# Nanobody recognition of a bacterial YCII-related domain-containing protein

Target sequence: MKVIAIMNYIQDKEKLQVTWPAHLLYRQGFLEDGRLRAAGPFADELGALWTLEVETVDEAETIVKGDPLAEAGVCVSSKLYPLGPVVVSPVKVPI

Starting nanobody, numbered sequentially along its chain: DVQLVESGGGLVQPGGSLRLSCAASESIFKGNSMAWYRQGPGEQRELVAVITSSDRQLYADSVKGRFTISRDNAKNMVYLLMSNLRPEDTAVYYCNRLTPGPWGQGTQVTVSS

Structure prediction before any mutation:
């Protein structure tokens, strides 16, 4: 099933910078196993969107809450949105 | 008044192994991700490995497959088992939770022929 995760971060730039390398290592594992299909920070860098491919919503919640940013208090909130049927454009654009 | 104590460093040949230990106060350790960092000569401190409070292990690409992080929650201890060491692993190694500081004294690892 497909789940969108929306995360919001604290505005403390120093704490975000210190925890970010651990977050990247965490994120990389799910990119490699295919459970994280897309990840991108918001343009203001105060949050991010993840697109997850998982078995259950509980699996998605476990993945999001296991992030070092969440344990460090950098991720101040997260919301999960299970998706229905998805339509994807056949036209490719640069990322 | 020291809340982080790293130990186990030393001089080793390339291909050798070392086991680092970190004793942390309960206030630093309990409920937190713990990490090992290193700082080579003239370099900035870099993240090496993380172990979450639920025992999930994360590694920088430069050490993946060679280093193993572990924790003992009963003793507030974090360990770093380093195998197949390379000269590039020469650094002072620090443990901490994921914060800007404070830092312990670190433990020197030197990999040299």
């Amino acid at each position: 099933m497909k789940v969108i995760a929306i995360m919001n971060y604290i505005q403390d730039k120093e704490k975000l910078q210190v925890t970010w390398p651990a977050h990247l290592l965490y994120r990389q594992g799910f990119l490699e196993d295919g459970r994280l299909r897309a990840a991108g920070p918001f343009a203001d860098e105060l949050g991010a969107l993840w697109t997850l491919e998982v078995e259950t919503v509980d699996e998605a919640e476990t993945i999001v809450k296991g992030d070092p940013l969440a344990e460090a208090g950098v991720c101040v909130s997260s919301k999960l949105y299970p998706l229905g049927p998805v339509v994807v454009s056949p036209v490719k654009v640069p990322i | 008044d020291v809340q982080l104590v790293e130990s186990g460093g030393g001089l080793v040949q390339p291909g050798g192994s070392l086991r680092l230990s970190c004793a942390a106060s309960e206030s630093i350790f309990k409920g937190n991700s713990m990490a090992w960092y290193r700082q080579g000569p003239g370099e900035q401190r870099e993240l090496v490995a993380v172990i979450t409070s639920s025992d999930r292990q994360l590694y920088a690409d430069s050490v993946k497959g060679r280093f193993t992080i572990s924790r003992d929650n009963a003793k507030n201890m974090v360990y770093l088992l380093m195998s197949n060491l390379r000269p590039e692993d020469t650094a002072v190694y620090y443990c901490n939770r994921l914060t800007p500081g404070p830092w312990g004294q670190g433990t020197q690892v030197t990999v040299s022929s």

All structures and outcomes are computed rather than measured, so every statement about binding is a prediction drawn from a modeled interface.

## Step 1: aspartate 55 to glycine, glutamine 57 to leucine, threonine 99 to valine

These mutations are predicted to be tolerated, and the starting design remains the current lead. Positions 55 and 57, in CDR2, have no stable hold on the target before or after. In CDR3, Thr99 only grazes target Val18, whereas the nonpolar valine rests against Lys15 and Ala72. Lost contacts from binder Val50 to target Ala22 and binder Pro100 to target Glu14 may offset that gain.

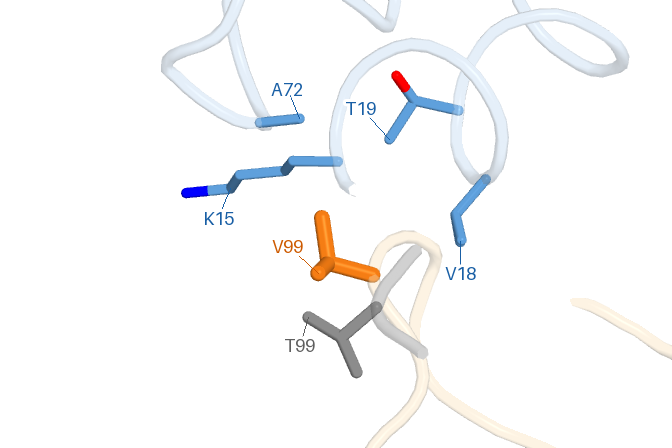
Threonine 99 to valine near target Lys15, Val18, Thr19 and Ala72, with the old side chain gray, the new one orange and target residues blue. Throughout, dashed lines are the polar contacts of just the one model drawn; some don't hold up in repeat predictions, and the text doesn't count them.

## Step 2: threonine 52 to leucine, serine 53 to threonine

This CDR2 pair is predicted to be advantageous and becomes the current lead. Thr52 merely brushes target Gly66 and Glu71, while the longer leucine reaches Tyr26, whose aromatic ring suits a hydrocarbon partner. Thr53 keeps serine's hydroxyl and its hydrogen bond to target Glu71, although binder Val50 loosens from Ala22. The new leucine contact is the likelier source of the gain, but neither mutation is tested alone.

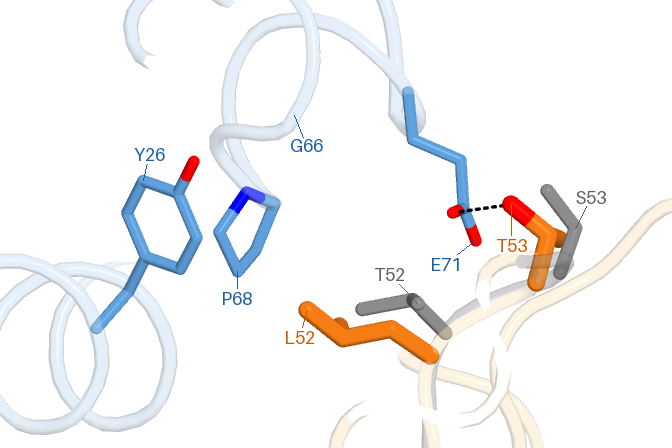
Threonine 52 to leucine and serine 53 to threonine, with target Tyr26, Gly66, Pro68 and Glu71.

## Step 3: serine 33 to threonine, leucine 58 to alanine, leucine 98 to isoleucine

The prediction here is severely damaging, and the variant is discarded. It cannot be placed reliably on the target, so only the old contacts offer clues. Ser33 in CDR1 forms hydrogen bonds with target Glu71, one involving backbone, while Leu58 in CDR2 covers target Leu25 and Tyr26 and Leu98 meets Ala22. Alanine may be too short for that hydrophobic patch, and threonine's extra methyl could crowd the hydrogen bonds.

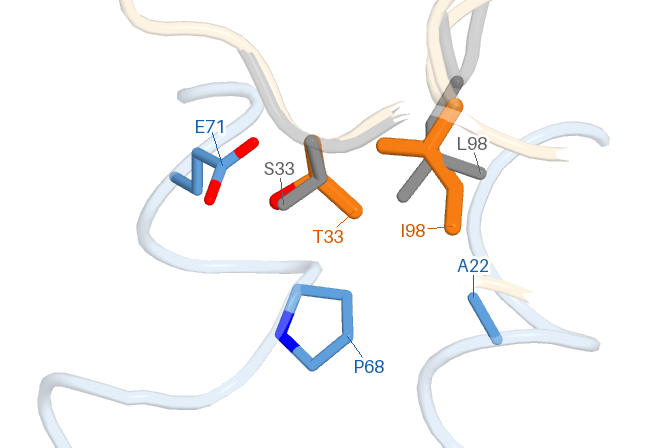
Leucine 98 to isoleucine and serine 33 to threonine, overlaid on the earlier pose near target Ala22, Pro68 and Glu71.

## Step 4: arginine 56 to glycine, tyrosine 59 to glutamate

These CDR2 mutations are predicted to be damaging and are dropped. Arg56 lies against target Tyr26 and Phe30, and glycine gives up both contacts. That packing seems to outweigh any repulsion from the nearby target Arg35. Position 59 only skims target Leu25 with either residue. Elsewhere, binder Leu98 gains target Pro68, but Thr53 loses its bond to Glu71 and Pro100 leaves Glu14.

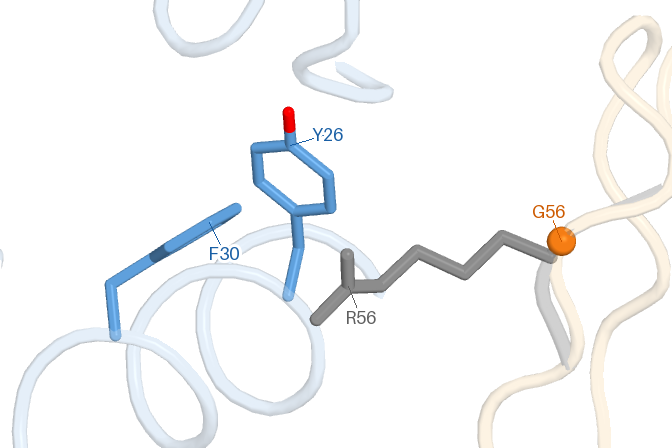
Arginine 56 to glycine beside target Tyr26 and Phe30.

## Step 5: asparagine 32 to arginine, leucine 98 to isoleucine

An advantageous result is predicted, and both mutations enter the current lead. Arg32 in CDR1, like asparagine, hardly reaches target Glu71. Ile98 keeps target Ala22 and adds Pro68 and Glu71. Binder Thr99 settles against target Lys15, and binder Lys64 forms a salt bridge with target Glu32, though binder Asp61 brings a like charge close to it. The Thr53 hydrogen bond and Pro100's contact with Glu14 disappear.

Broader packing may explain the gain. Since isoleucine is accommodated here, suspicion for step 3 shifts toward Thr33 or Ala58.

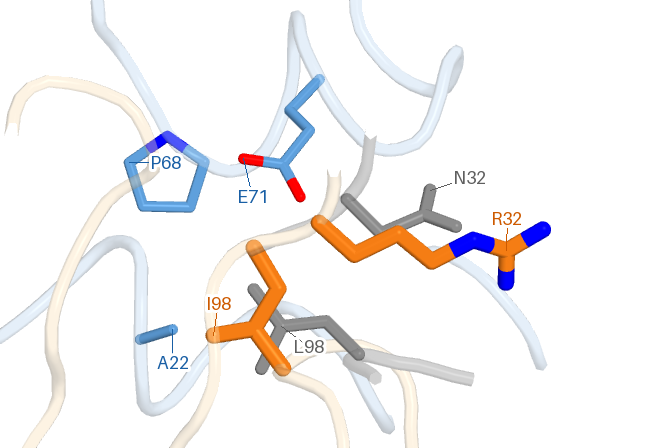
Leucine 98 to isoleucine and asparagine 32 to arginine, with target Ala22, Pro68 and Glu71.

## Step 6: isoleucine 98 to leucine, threonine 99 to valine

Predicted binding is essentially unchanged, so this CDR3 pair is tolerated but not adopted. Leu98 retains only target Pro68 from isoleucine's contacts. Val99 keeps target Lys15 and adds Ala72, but lacks the hydroxyl with which threonine bonds to Thr19. Both positions appear to allow some exchange among similarly sized side chains.

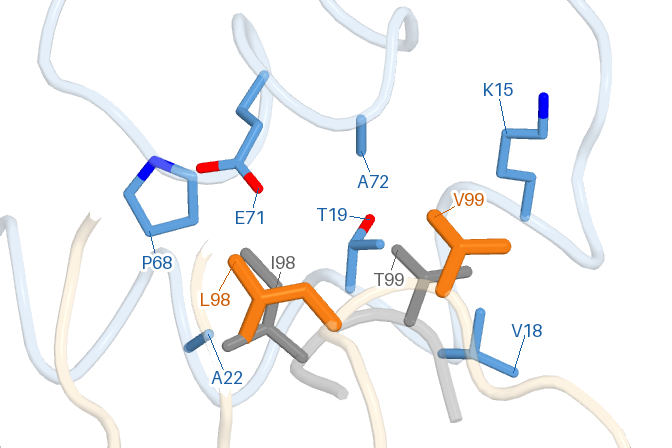
Isoleucine 98 to leucine and threonine 99 to valine among target Lys15, Val18, Thr19, Ala22, Pro68, Glu71 and Ala72.

## Step 7: arginine 32 to lysine, leucine 58 to tyrosine

The pair is predicted to be highly damaging and is set aside. No dependable binding orientation emerges. Lysine preserves the charge at a position with little target contact, whereas tyrosine puts a large, rigid ring where leucine fits against target Leu25 and Tyr26. Crowding there is plausible, though lysine may contribute.

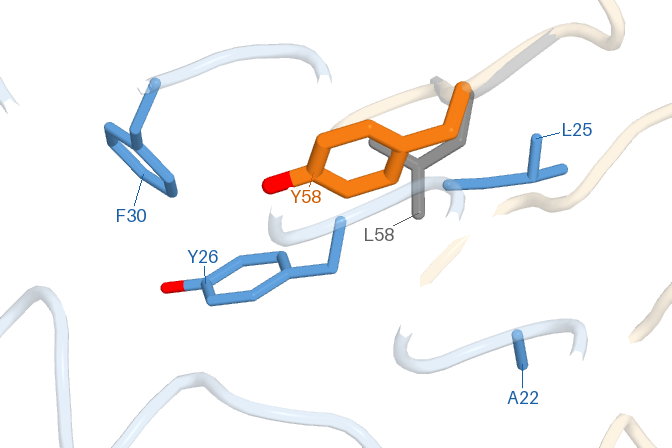
Leucine 58 to tyrosine, superimposed on the earlier pose beside target Ala22, Leu25, Tyr26 and Phe30.

## Step 8: arginine 32 to lysine, serine 33 to aspartate

These CDR1 mutations are also predicted to be very damaging, leaving the current lead in place. The nanobody shifts, and neither new residue engages the target. Aspartate replaces a hydrogen-bond donor with a negative charge that would be expected to repel target Glu71.

Binder Leu47, Leu52 and Arg56 lose target Ala22, Tyr26 and Phe30, respectively. New contacts, including a hydrogen bond from binder Ser54 to target Glu71, apparently cannot compensate.

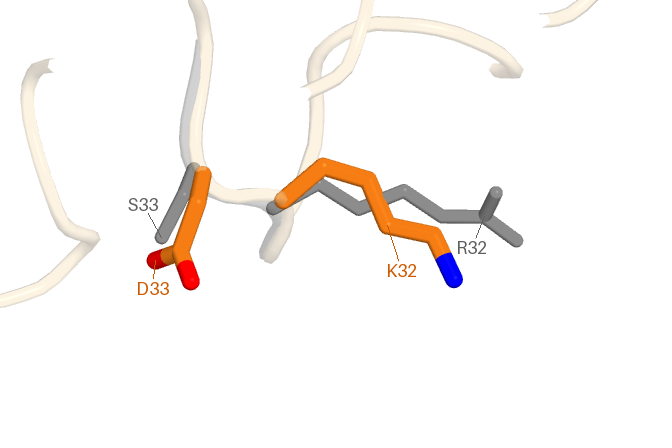
Serine 33 to aspartate and arginine 32 to lysine, with the old binder laid onto the new pose and no target residue near enough to draw.

## Step 9: leucine 52 to phenylalanine, isoleucine 98 to valine

A strongly damaging effect is predicted, and neither mutation is kept. Phe52 still meets target Tyr26 and adds Pro68. The shorter Val98 holds Ala22 but loses Pro68 and Glu71, and binder Thr99 leaves target Lys15. Thinner CDR3 packing or an awkwardly bulky ring could be responsible, but the contacts do not fully explain so large a drop.

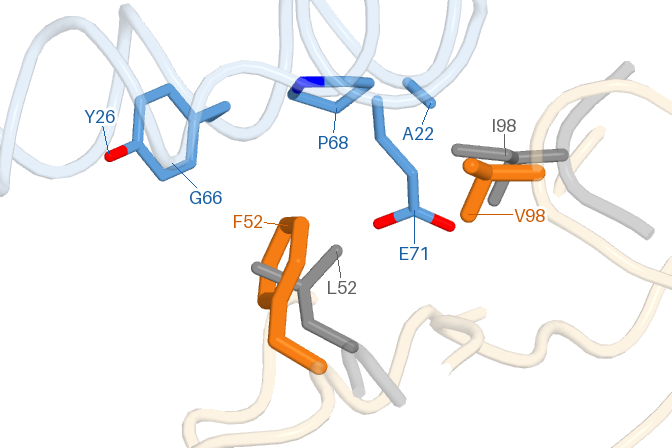
Isoleucine 98 to valine and leucine 52 to phenylalanine, with target Ala22, Tyr26, Gly66, Pro68 and Glu71.

## Step 10: threonine 53 to proline, threonine 99 to phenylalanine

This combination is predicted to be severely damaging and is rejected. Position 53 stays at the fringe of target Glu71, but proline restricts the backbone and might distort CDR2. Phe99 spreads over target Lys15, Val18 and Thr19 while forfeiting the hydrogen bond to Thr19. Valine gives up that bond harmlessly in step 6, so ring size or the proline is the likelier cause.

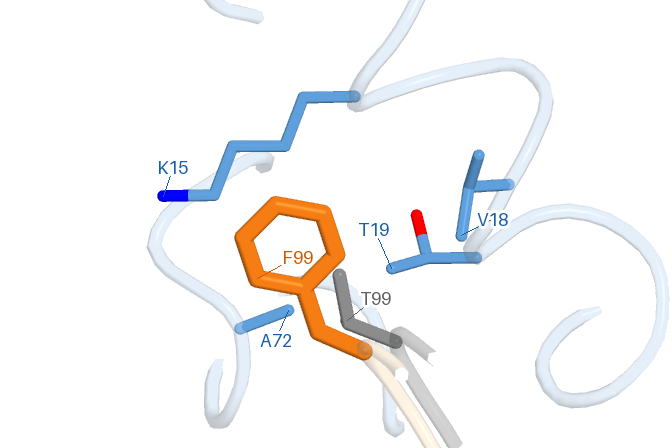
Threonine 99 to phenylalanine near target Lys15, Val18, Thr19 and Ala72.

## Step 11: arginine 56 to isoleucine, leucine 58 to tryptophan

Modeling predicts these mutations to be highly damaging, and the current lead stands. The complex has no trustworthy arrangement. Both original residues cover the target patch formed by Leu25, Tyr26 and Phe30. Isoleucine lacks arginine's reach and tryptophan is much larger than leucine, so hydrophobicity probably cannot substitute for shape here.

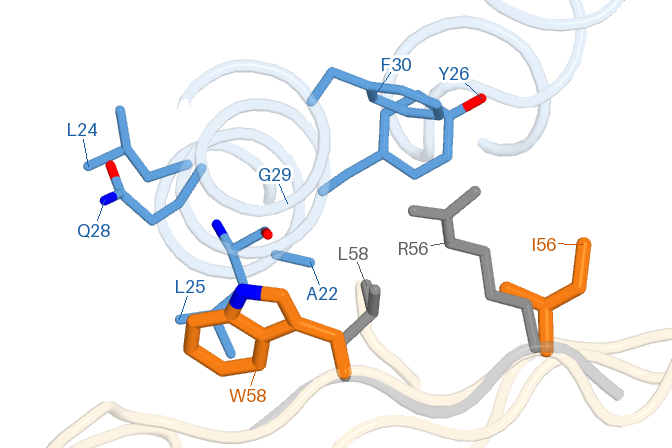
Leucine 58 to tryptophan and arginine 56 to isoleucine, laid onto the earlier pose near target Leu25, Tyr26 and Phe30.

## Step 12: threonine 53 to serine, isoleucine 98 to leucine, threonine 99 to valine

The trio is predicted to be tolerated, without displacing the current lead. Ser53 restores a hydrogen bond to target Glu71. Leu98 meets target Ala22 and Pro68 and forms a backbone hydrogen bond with Thr19, while Val99 again trades its Thr19 bond for Ala72. Binder Leu52 and Pro100 also gain packing. The contacts do not explain why this brings no net benefit.

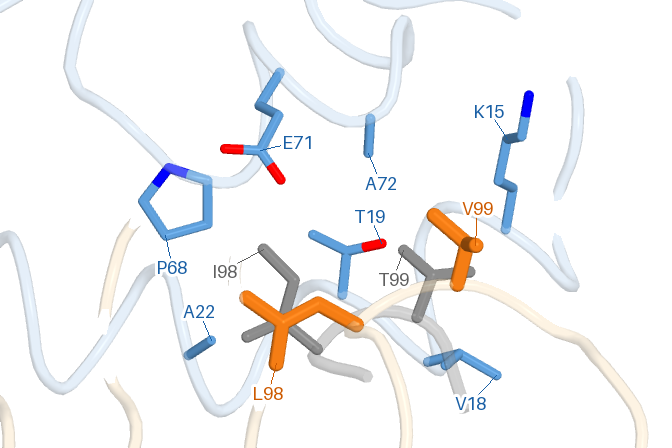
Isoleucine 98 to leucine and threonine 99 to valine, with target residues including Lys15, Thr19, Ala22, Pro68 and Ala72.

## Step 13: serine 33 to asparagine, leucine 52 to phenylalanine, arginine 56 to proline

Together these are predicted to be very damaging and go no further. No credible docking is found. Each alters an established contact: binder Ser33 with target Glu71, Leu52 with Tyr26, and Arg56 with Tyr26 and Phe30. Added bulk at the first two sites or a constrained backbone at the third could each be the cause.

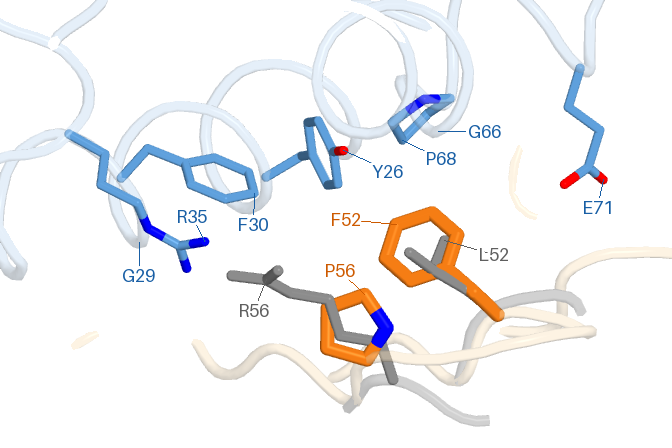
Arginine 56 to proline and leucine 52 to phenylalanine, overlaid on the earlier pose near target Tyr26, Phe30, Arg35 and Pro68.

## Step 14: aspartate 55 to glycine, glutamine 57 to leucine, isoleucine 98 to leucine

This set is predicted to be advantageous and becomes the current lead. Positions 55 and 57 still make no lasting target contact, and Leu98 keeps only target Ala22. However, binder framework Tyr37 gains a hydrogen bond to the backbone of target Val18, and binder Pro100 meets Glu14 and Lys15. Binder Leu47 leaves target Leu25, and both the salt bridge and the like-charge encounter at target Glu32 vanish.

The benefit may come from a subtle reseating of the nanobody. Each mutation has appeared in a neutral combination, so none earns sole credit.

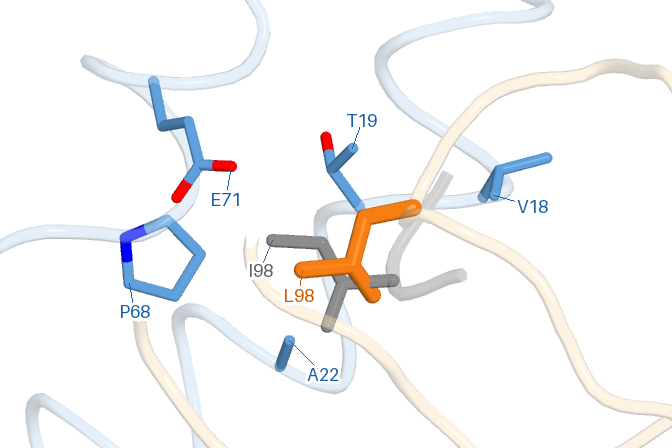
Isoleucine 98 to leucine near target Val18, Thr19, Ala22, Pro68 and Glu71.

## Step 15: valine 50 to leucine, leucine 98 to tyrosine

The predicted effect is severely damaging, and both mutations are discarded. Leu50 in CDR2 closes on target Ala22, which valine only grazes. Tyr98 contacts target Thr19, Ala22, Pro68 and Glu71, hydrogen-bonding to Glu71 and the Pro68 backbone. Yet the Tyr37 bond and Pro100 packing from step 14 are lost, suggesting that larger side chains gain local contacts at the expense of overall fit.

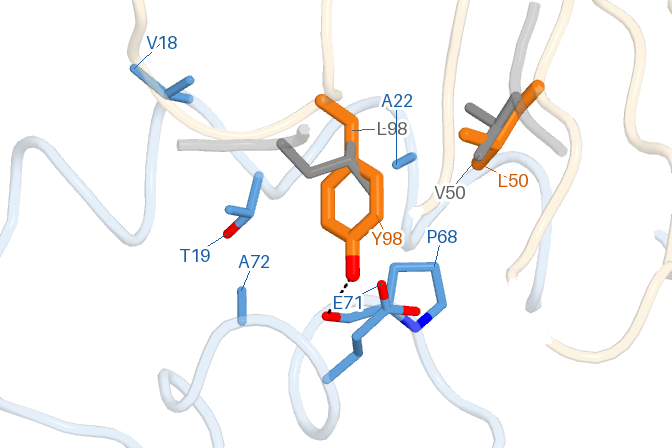
Leucine 98 to tyrosine and valine 50 to leucine, with target Val18, Thr19, Ala22, Pro68, Glu71 and Ala72.

## Step 16: arginine 32 to leucine, leucine 58 to tyrosine, asparagine 96 to valine

These mutations are predicted to be strongly damaging and are not retained. The model cannot settle on a binding mode. Arg32 and CDR3 Asn96 only brush target Glu71 and Val18, respectively, while Leu58 sits firmly on Leu25 and Tyr26. Tyrosine, shared with step 7, is the leading suspect, although both variants also replace Arg32.

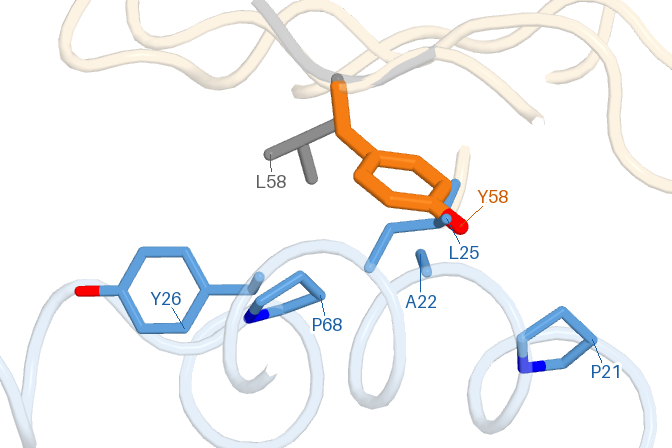
Leucine 58 to tyrosine, superimposed on the earlier pose near target Pro21, Ala22, Leu25, Tyr26 and Pro68.

## Step 17: leucine 52 to phenylalanine, threonine 99 to serine

A highly damaging outcome is predicted, so the current lead is unchanged. The variant's position on the target is uncertain. Thr99 now only skims target Val18, whereas Leu52 rests on Tyr26. Every variant carrying Phe52 fares much worse, suggesting that the ring fits poorly, though it is never tested alone.

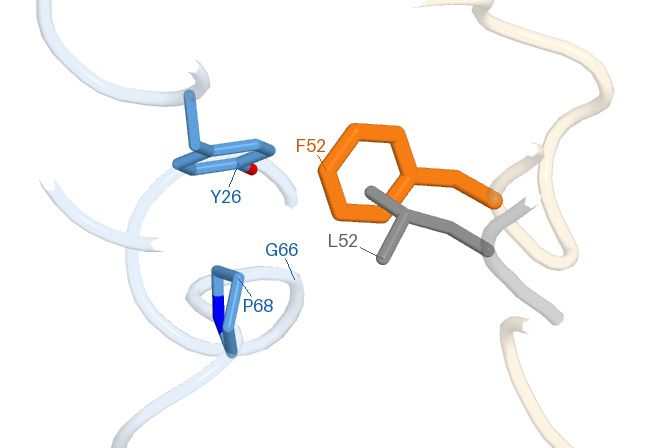
Leucine 52 to phenylalanine beside target Tyr26, Gly66 and Pro68.

## The resulting design and the target's preferences

The best design comes from step 14. It carries Arg32, Leu52, Thr53, Gly55 and Leu57, with Leu98 restored, and is predicted to bind far better than the start through a confidently modeled interface.

Final sequence: DVQLVESGGGLVQPGGSLRLSCAASESIFKGRSMAWYRQGPGEQRELVAVILTSGRLLYADSVKGRFTISRDNAKNMVYLLMSNLRPEDTAVYYCNRLTPGPWGQGTQVTVSS

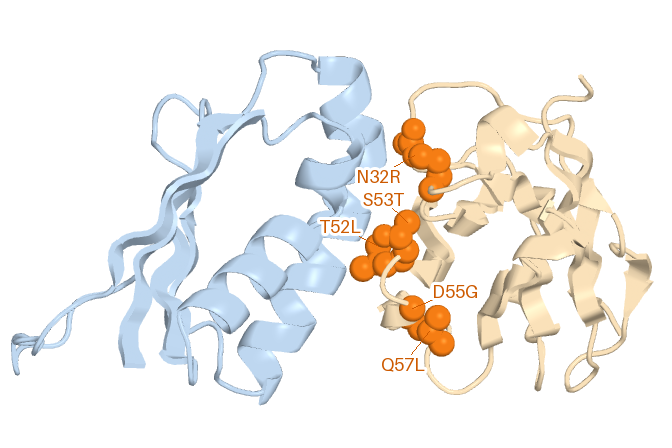
The final complex, with the target pale blue, the binder pale orange and side chains differing from the start as orange spheres.

The predictions favor medium-sized aliphatic side chains against the target's helices: binder Leu47 on Pro21 and Ala22, Leu52 on Tyr26, Leu58 on Leu25 and Tyr26, and leucine or isoleucine at 98 on Ala22. The long binder Arg56 covers target Tyr26 and Phe30, and Pro100 meets Glu14 and Lys15. Polar anchoring comes from the small, uncharged binder Ser33 at target Glu71 and from Tyr37 at the Val18 backbone. Serine or threonine suits binder position 53, and threonine or valine suits 99.

The predictions disfavor aromatic rings at binder positions 52, 58, 98 and 99, shorter residues at 56 and 58, proline at 53 or 56, and larger or acidic replacements for Ser33. These cautions rest on combined mutations, but together they suggest that this target rewards close fit more than added bulk.